# Side-chain changes in a minibinder against the toxin Doc

The starting design was a 63-residue minibinder whose three helices and C-terminal tail lay against a largely helical surface of the toxin Doc from Streptomycetaceae.

Starting design: MTKEDKAKIVFELYQEARRRARANGKTVQEGFEEFERMAMAEFGEAGVPDEYLDLLIPKKDND

Target: MSCVYLSSEDVLVIAEHACDDMQIVVRDAGLLESAVHRPSAAMFGEEAYPDLIDKAAALLQSLAVNRPFFDGNKRTAWLSCVTFLAMNGIDLRPDIDAAERLVIDVATGETDEVKVISQGLRDLVVDAM

Computed backbone of the complex, before any changes:
Amino acid sequence: MSCVYLSSEDVLVIAEHACDDMQIVVRDAGLLESAVHRPSAAMFGEEAYPDLIDKAAALLQSLAVNRPFFDGNKRTAWLSCVTFLAMNGIDLRPDIDAAERLVIDVATGETDEVKVISQGLRDLVVDAM
Amino acid sequence: MTKEDKAKIVFELYQEARRRARANGKTVQEGFEEFERMAMAEFGEAGVPDEYLDLLIPKKDND
Repeated sequence: MSCVYLSSEDVLVIAEHACDDMQIVVRDAGLLESAVHRPSAAMFGEEAYPDLIDKAAALLQSLAVNRPFFDGNKRTAWLSCVTFLAMNGIDLRPDIDAAERLVIDVATGETDEVKVISQGLRDLVVDAM
Repeated sequence: MTKEDKAKIVFELYQEARRRARANGKTVQEGFEEFERMAMAEFGEAGVPDEYLDLLIPKKDND
């Protein structure tokens, strides 16, 4: 069962829905492209993030920190993360306050390690079957 | 129905819509359309999907 990744175009669509009361403007297309490719990053034939939740954490971090849009980066980072996980069969609990805390900590650099971000996401995962 | 109950249902519908759209080879945009259809069927209101997306998303702040 192969992993499904989001493209830059997919993230743009997500951004438009996450920020529906304003026009989304790409600030840096290269940073957007970099963020969407981070989950599939590999070096010397080895994936940097082989685990699905680590991949989601890397995506969340890159969008929130790289800020590829002029506005709406935190909302887009979160909804992209939720979308990525759902498309790959992982559901999150609807704990919006915990989600907000996680996203803010990531965007400010308070939490800057993928493993720590990934643990925050794991704490939100609905029990696996 | 409480806001918490509604938020749980909205999260479940969104994630199910993504799974369905993906299983059928649909785009991310088509997945939003599926979510809107499911939300309309659940709550019986056109225009409801935008309000319910706010239940999925951390509160807006200045970037």

Helix 1 of the binder ran along the target from L79 to I96, while helix 2 sat mainly on the target helix bearing V13, I14 and H17. Helix 3 and the tail reached across the target's R75 and W78 toward the loop around D71. All structures and binding outcomes described here were computed, and none was tested by experiment. Each step made one change to the parent, meaning the best design up to that point, and was judged against it.

1. Q15M, in helix 1, was predicted to leave binding about the same. The glutamine had packed against target A86 and D91 and formed a hydrogen bond with the backbone of L92. Methionine gave up that bond but preserved the packing, which suggested that the bond was dispensable in this setting. The parent was kept.

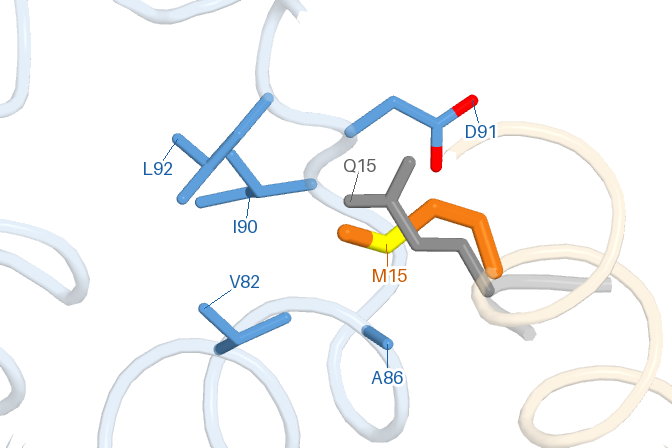
Q15M is shown with the old side chain in gray, the new one in orange, and target residues including A86, D91 and L92 in blue. Each close-up shows one of several predicted models, with close polar atoms joined by dashes; the text goes by what most predictions agree on, which may be fewer bonds.

2. D63N, at the tip of the tail, was expected to help. The aspartate had made a salt bridge with target K74 and hydrogen bonds with G72 and N73, but it also lay against the negatively charged D71. The neutral asparagine had no lasting contact, while binder K60 now paired with target D71 and touched M22, and binder F11 reached target W78. Relief of charge repulsion may have outweighed the lost bonds. This variant became the parent.

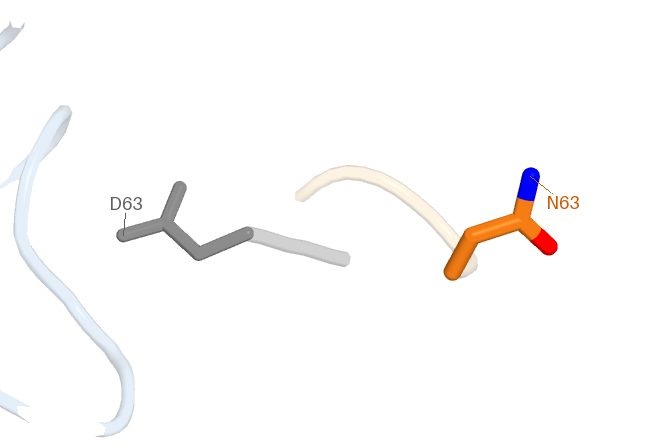
D63N is shown with the old binder superimposed on the new pose and no target residue near enough to draw.

3. With Q15L, the design was predicted to bind more weakly. In this parent the glutamine touched target V82, A86 and D91 and bonded to the L92 backbone, whereas leucine reached only D91. The contacts that binder F11 and K60 had just gained also disappeared. Since methionine had tolerated losing the hydrogen bond, the likelier fault was a poorer fit of the branched leucine. Q15 was retained.

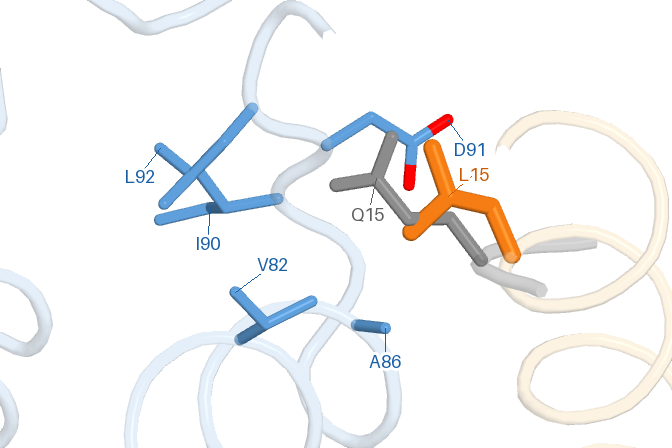
Q15L is shown beside target V82, A86, D91 and L92.

4. Q29K, in helix 2, made little difference to predicted binding. Lysine rested on target V13 as glutamine had, while the neighboring binder residue V28 exchanged target V13 for M87. Both side chains have a nonpolar stem, which may have been all that this contact required. The change was not adopted.

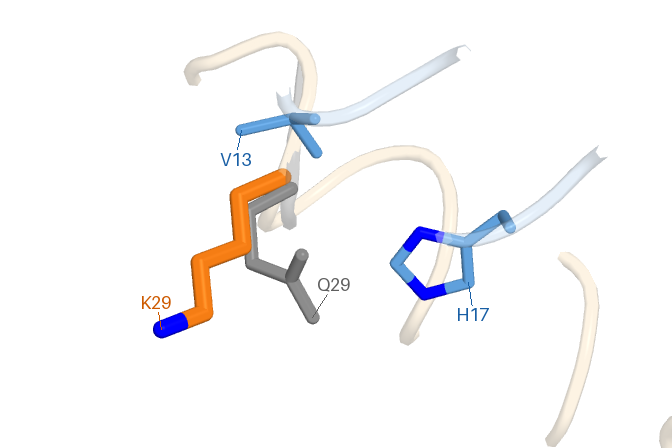
Q29K is shown next to target V13 and H17.

5. V28K was expected to hurt binding severely. The valine, on helix 2, had nestled against target D10, V13 and I14. The lysine could not be placed reliably, so its contacts were unknown. A long, charged side chain was probably hard to accommodate on this mostly hydrophobic patch, even with the acidic D10 nearby. The parent stood.

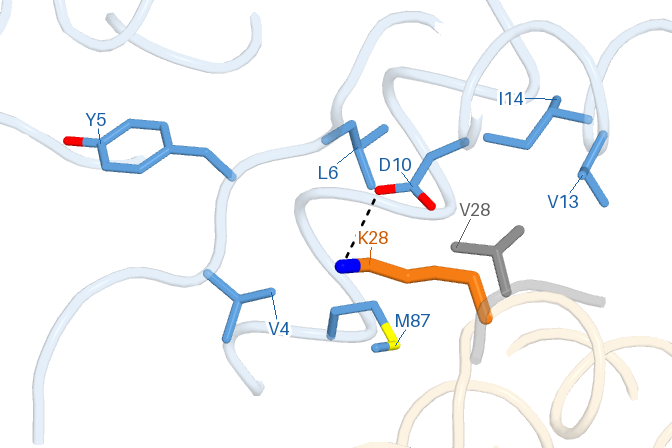
V28K is shown among target residues including D10, V13, I14 and M87.

6. R19N, in helix 1, gave a design predicted to bind more weakly. The arginine's salt bridge with target D91 became a hydrogen bond from the shorter, neutral asparagine. Nearby, binder Q15 lost target A86, and binder R22 lost target V4. The charge and reach of arginine appeared to suit D91 better, and R19 stayed.

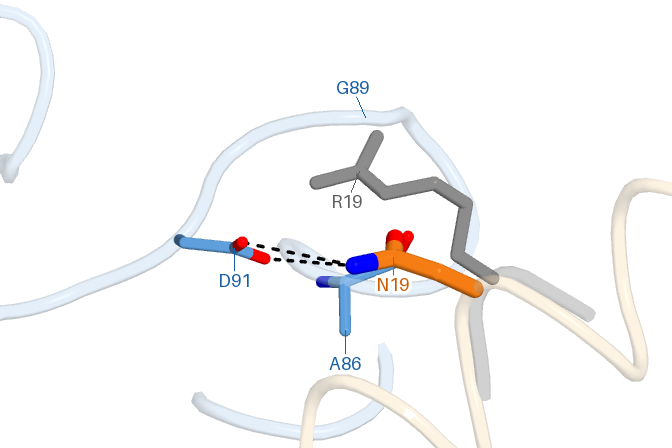
R19N is shown with target A86, G89 and D91.

7. Y14M, also in helix 1, was predicted to weaken binding greatly. The tyrosine had laid its ring against target L79 and V82 and formed a hydrogen bond with T83. Methionine, which has neither ring nor hydroxyl, held on to L79 alone. Both the packing and the bond may have mattered, but this change could not separate them. It was discarded.

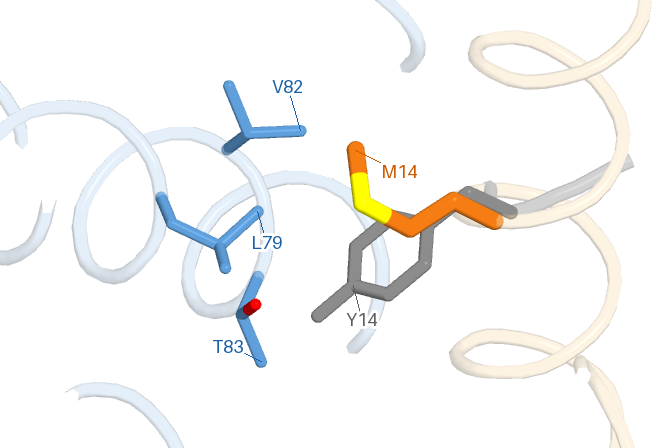
Y14M is shown against target L79, V82 and T83.

8. Q15H was expected neither to help nor to hurt. Histidine lost the glutamine's contacts with target V82 and A86, but kept D91 and the bond to the L92 backbone, and also leaned on L92. Taken with methionine and leucine, this suggested that the position needed some hold beyond D91, whether on A86 or on L92. Glutamine remained in the parent.

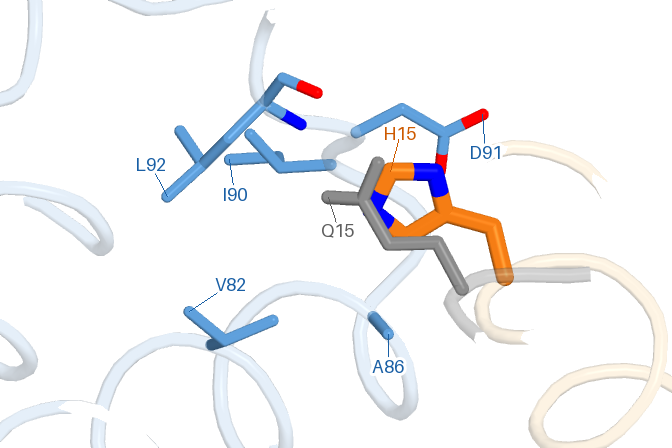
Q15H is shown near target V82, A86, D91 and L92.

9. The F32L variant was predicted to bind more weakly. From helix 2, the phenylalanine had spanned two target helices, touching V13, I14 and H17 on one and L79 on the other. Leucine reached only V13 and H17, and binder K60 shifted its salt bridge from target D71 to D20. Hydrophobic character alone seemed insufficient without the breadth of the ring, and F32 was kept.

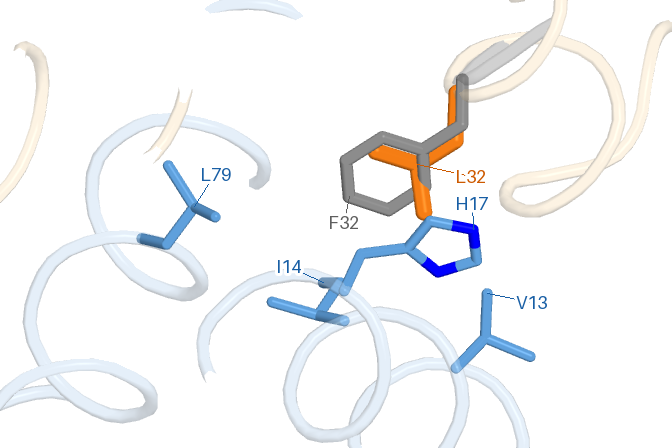
F32L is shown with target V13, I14, H17 and L79.

10. F11I, in helix 1, left predicted binding essentially unchanged. The phenylalanine had covered target W78, V82, L92, R93 and P94, while the smaller isoleucine met only L92 and P94. The wider coverage apparently added little, a reminder that not every modelled contact is important. The parent was not replaced.

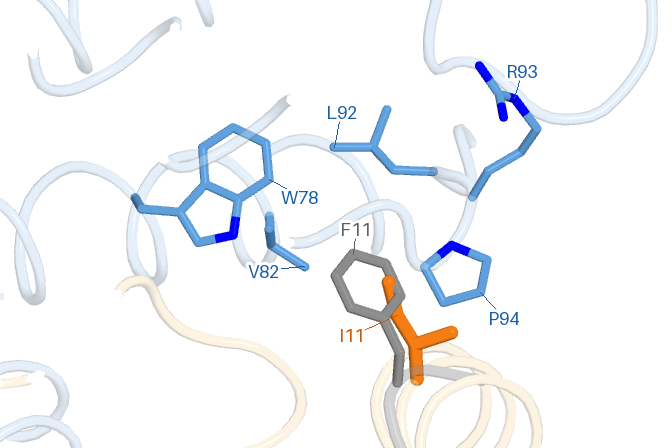
F11I is shown among target W78, V82, L92, R93 and P94.

11. F11Y was predicted to bind about as tightly as the parent. Tyrosine stayed on target R93 and P94 but let go of W78, V82 and L92. Phenylalanine, isoleucine and tyrosine all touched P94, so a nonpolar surface against that proline may have been enough. F11 was carried on.

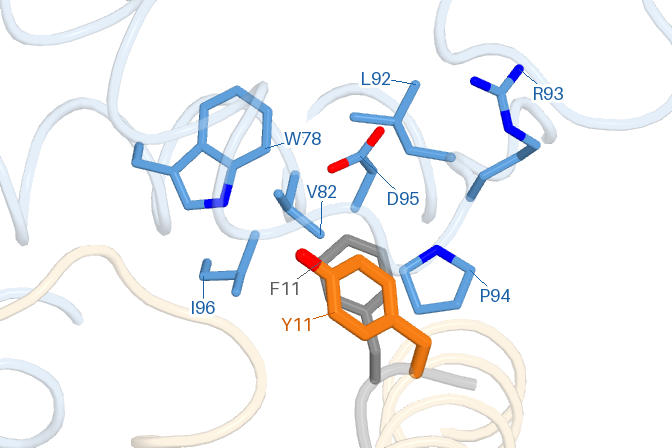
F11Y is shown beside target W78, V82 and the stretch from L92 to I96.

12. R18M, in helix 1, gave a design predicted to bind more tightly. Arginine had lain across target T83, A86 and M87 without a salt bridge, and methionine touched only T83. One helical turn away, binder R22 gained contact with target M1 and hydrogen bonds to the backbones of S2 and M87. The benefit may have come from removing a charge from a largely nonpolar patch, or from letting R22 resettle. R18M joined D63N in the new parent.

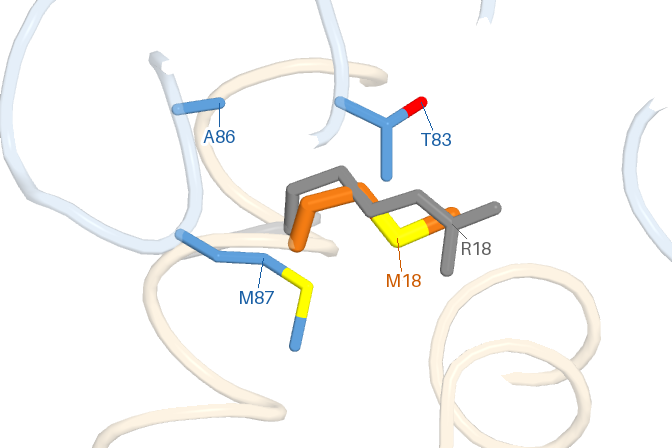
R18M is shown against target T83, A86 and M87.

13. L55H, in helix 3, had no appreciable effect on expected binding. Leucine and histidine each only grazed target I96, which probably left the side chain's chemistry with little influence. A new contact between binder K59 and target E100 brought no evident benefit, and the change was set aside.

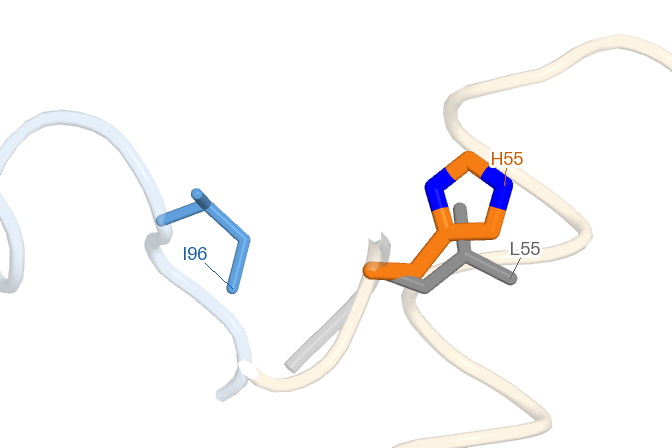
L55H is shown next to target I96.

14. L53F was predicted to be neutral for binding. On helix 3, the leucine had touched target H17, whereas phenylalanine lay against L79 instead. One packing contact seemed to have been traded for another of similar worth. The parent kept its leucine.

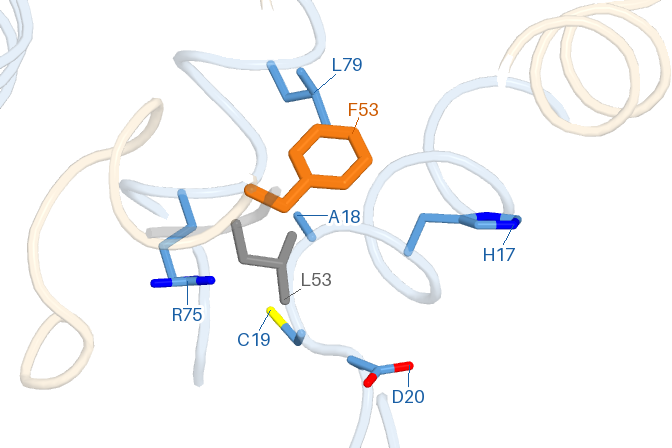
L53F is shown with target residues including H17, A18, R75 and L79.

15. With P49L, the design was predicted to bind much more tightly. The proline in helix 3 had made no persistent contact, but leucine settled against target H17 and L79, the surface also used by binder F32. Along the same helix, D50 gained a salt bridge with target R75, L53 packed against that arginine, and Y52 formed a hydrogen bond with target W78. Hydrogen bonds were lost from binder R22 to target M87 and N88, and from binder L56 to W78. The added hydrophobic packing, perhaps with a reseating of the helix once proline no longer constrained it, plausibly explained the gain. This variant became the parent.

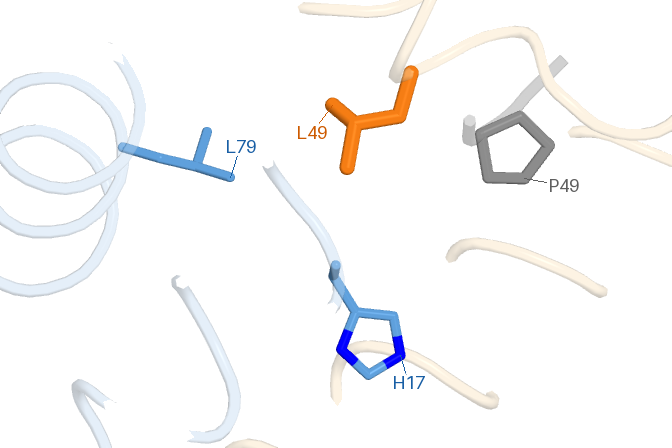
P49L is shown at target H17 and L79, with the old binder superimposed on the new pose.

16. N62D, in the tail, left expected binding much as it was. The asparagine had rested on target G72 and R75 and bonded to the backbone from N73 to R75. Aspartate held the same segment through a rearranged set of hydrogen bonds. These similarly shaped side chains seemed interchangeable here, and N62 was retained.

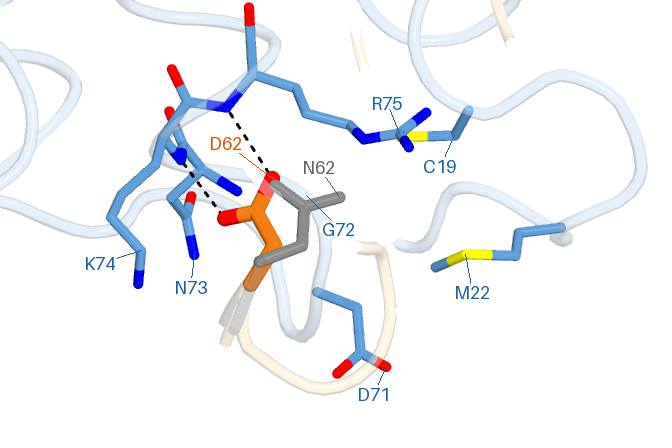
N62D is shown beside target M22 and the segment from D71 to R75.

17. L56N, at the end of helix 3, was expected to hurt. Leucine had fitted among target W78, I96, A99 and E100. Asparagine kept I96 and E100 and added a bond to the I96 backbone, but lost W78 and A99. Among other shifts, binder F32 lost target L79, while binder I57 picked up W78. The new hydrogen bond apparently could not make up for the leucine's nonpolar bulk, and the change was dropped.

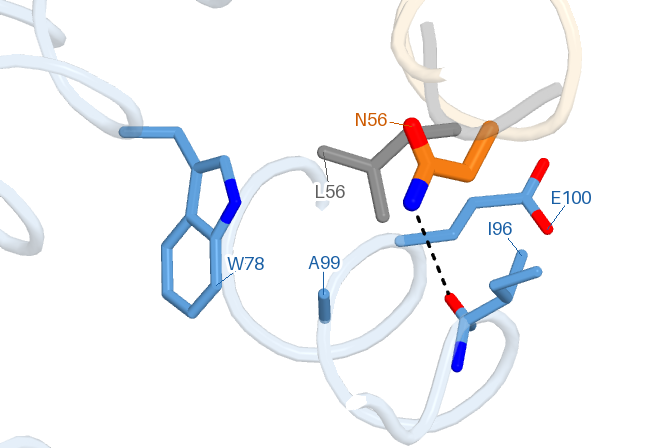
L56N is shown among target W78, I96, A99 and E100.

The best design was the one from step 15, which carried R18M, P49L and D63N and was predicted to bind much more tightly than the start, with a confidently modelled interface.

Final design: MTKEDKAKIVFELYQEAMRRARANGKTVQEGFEEFERMAMAEFGEAGVLDEYLDLLIPKKDNN

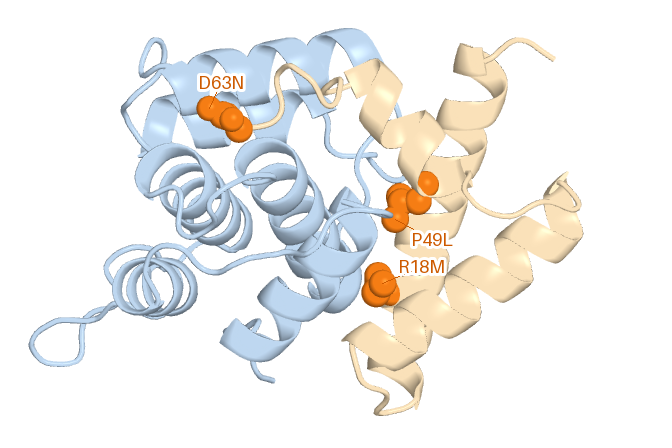
The final complex is shown with the target in pale blue, the binder in pale orange, and side chains that differ from the start as orange spheres.

The predictions favored a binder that covered the hydrophobic surface around the target's V13, I14, H17 and L79. This called for a compact nonpolar side chain at binder position 28, a broad aromatic ring at 32, and leucine in place of proline at 49. Tyrosine at 14 extended the coverage to target V82 while bonding to T83, and leucine at 56 suited the neighboring patch at target W78 and A99.

Around this core, the predictions favored matching charge to its surroundings: arginine at binder position 19 opposite target D91, uncharged methionine at 18 over target T83, and a neutral side chain at 63 near target D71. Position 15 accepted glutamine, methionine or histidine, and positions 11, 29, 53, 55 and 62 tolerated the replacements tried. The choices to avoid, all expected to weaken binding, were lysine at 28, loss of the ring at 14 or 32, a small polar side chain at 56, leucine at 15, and a short neutral residue in place of the arginine at 19.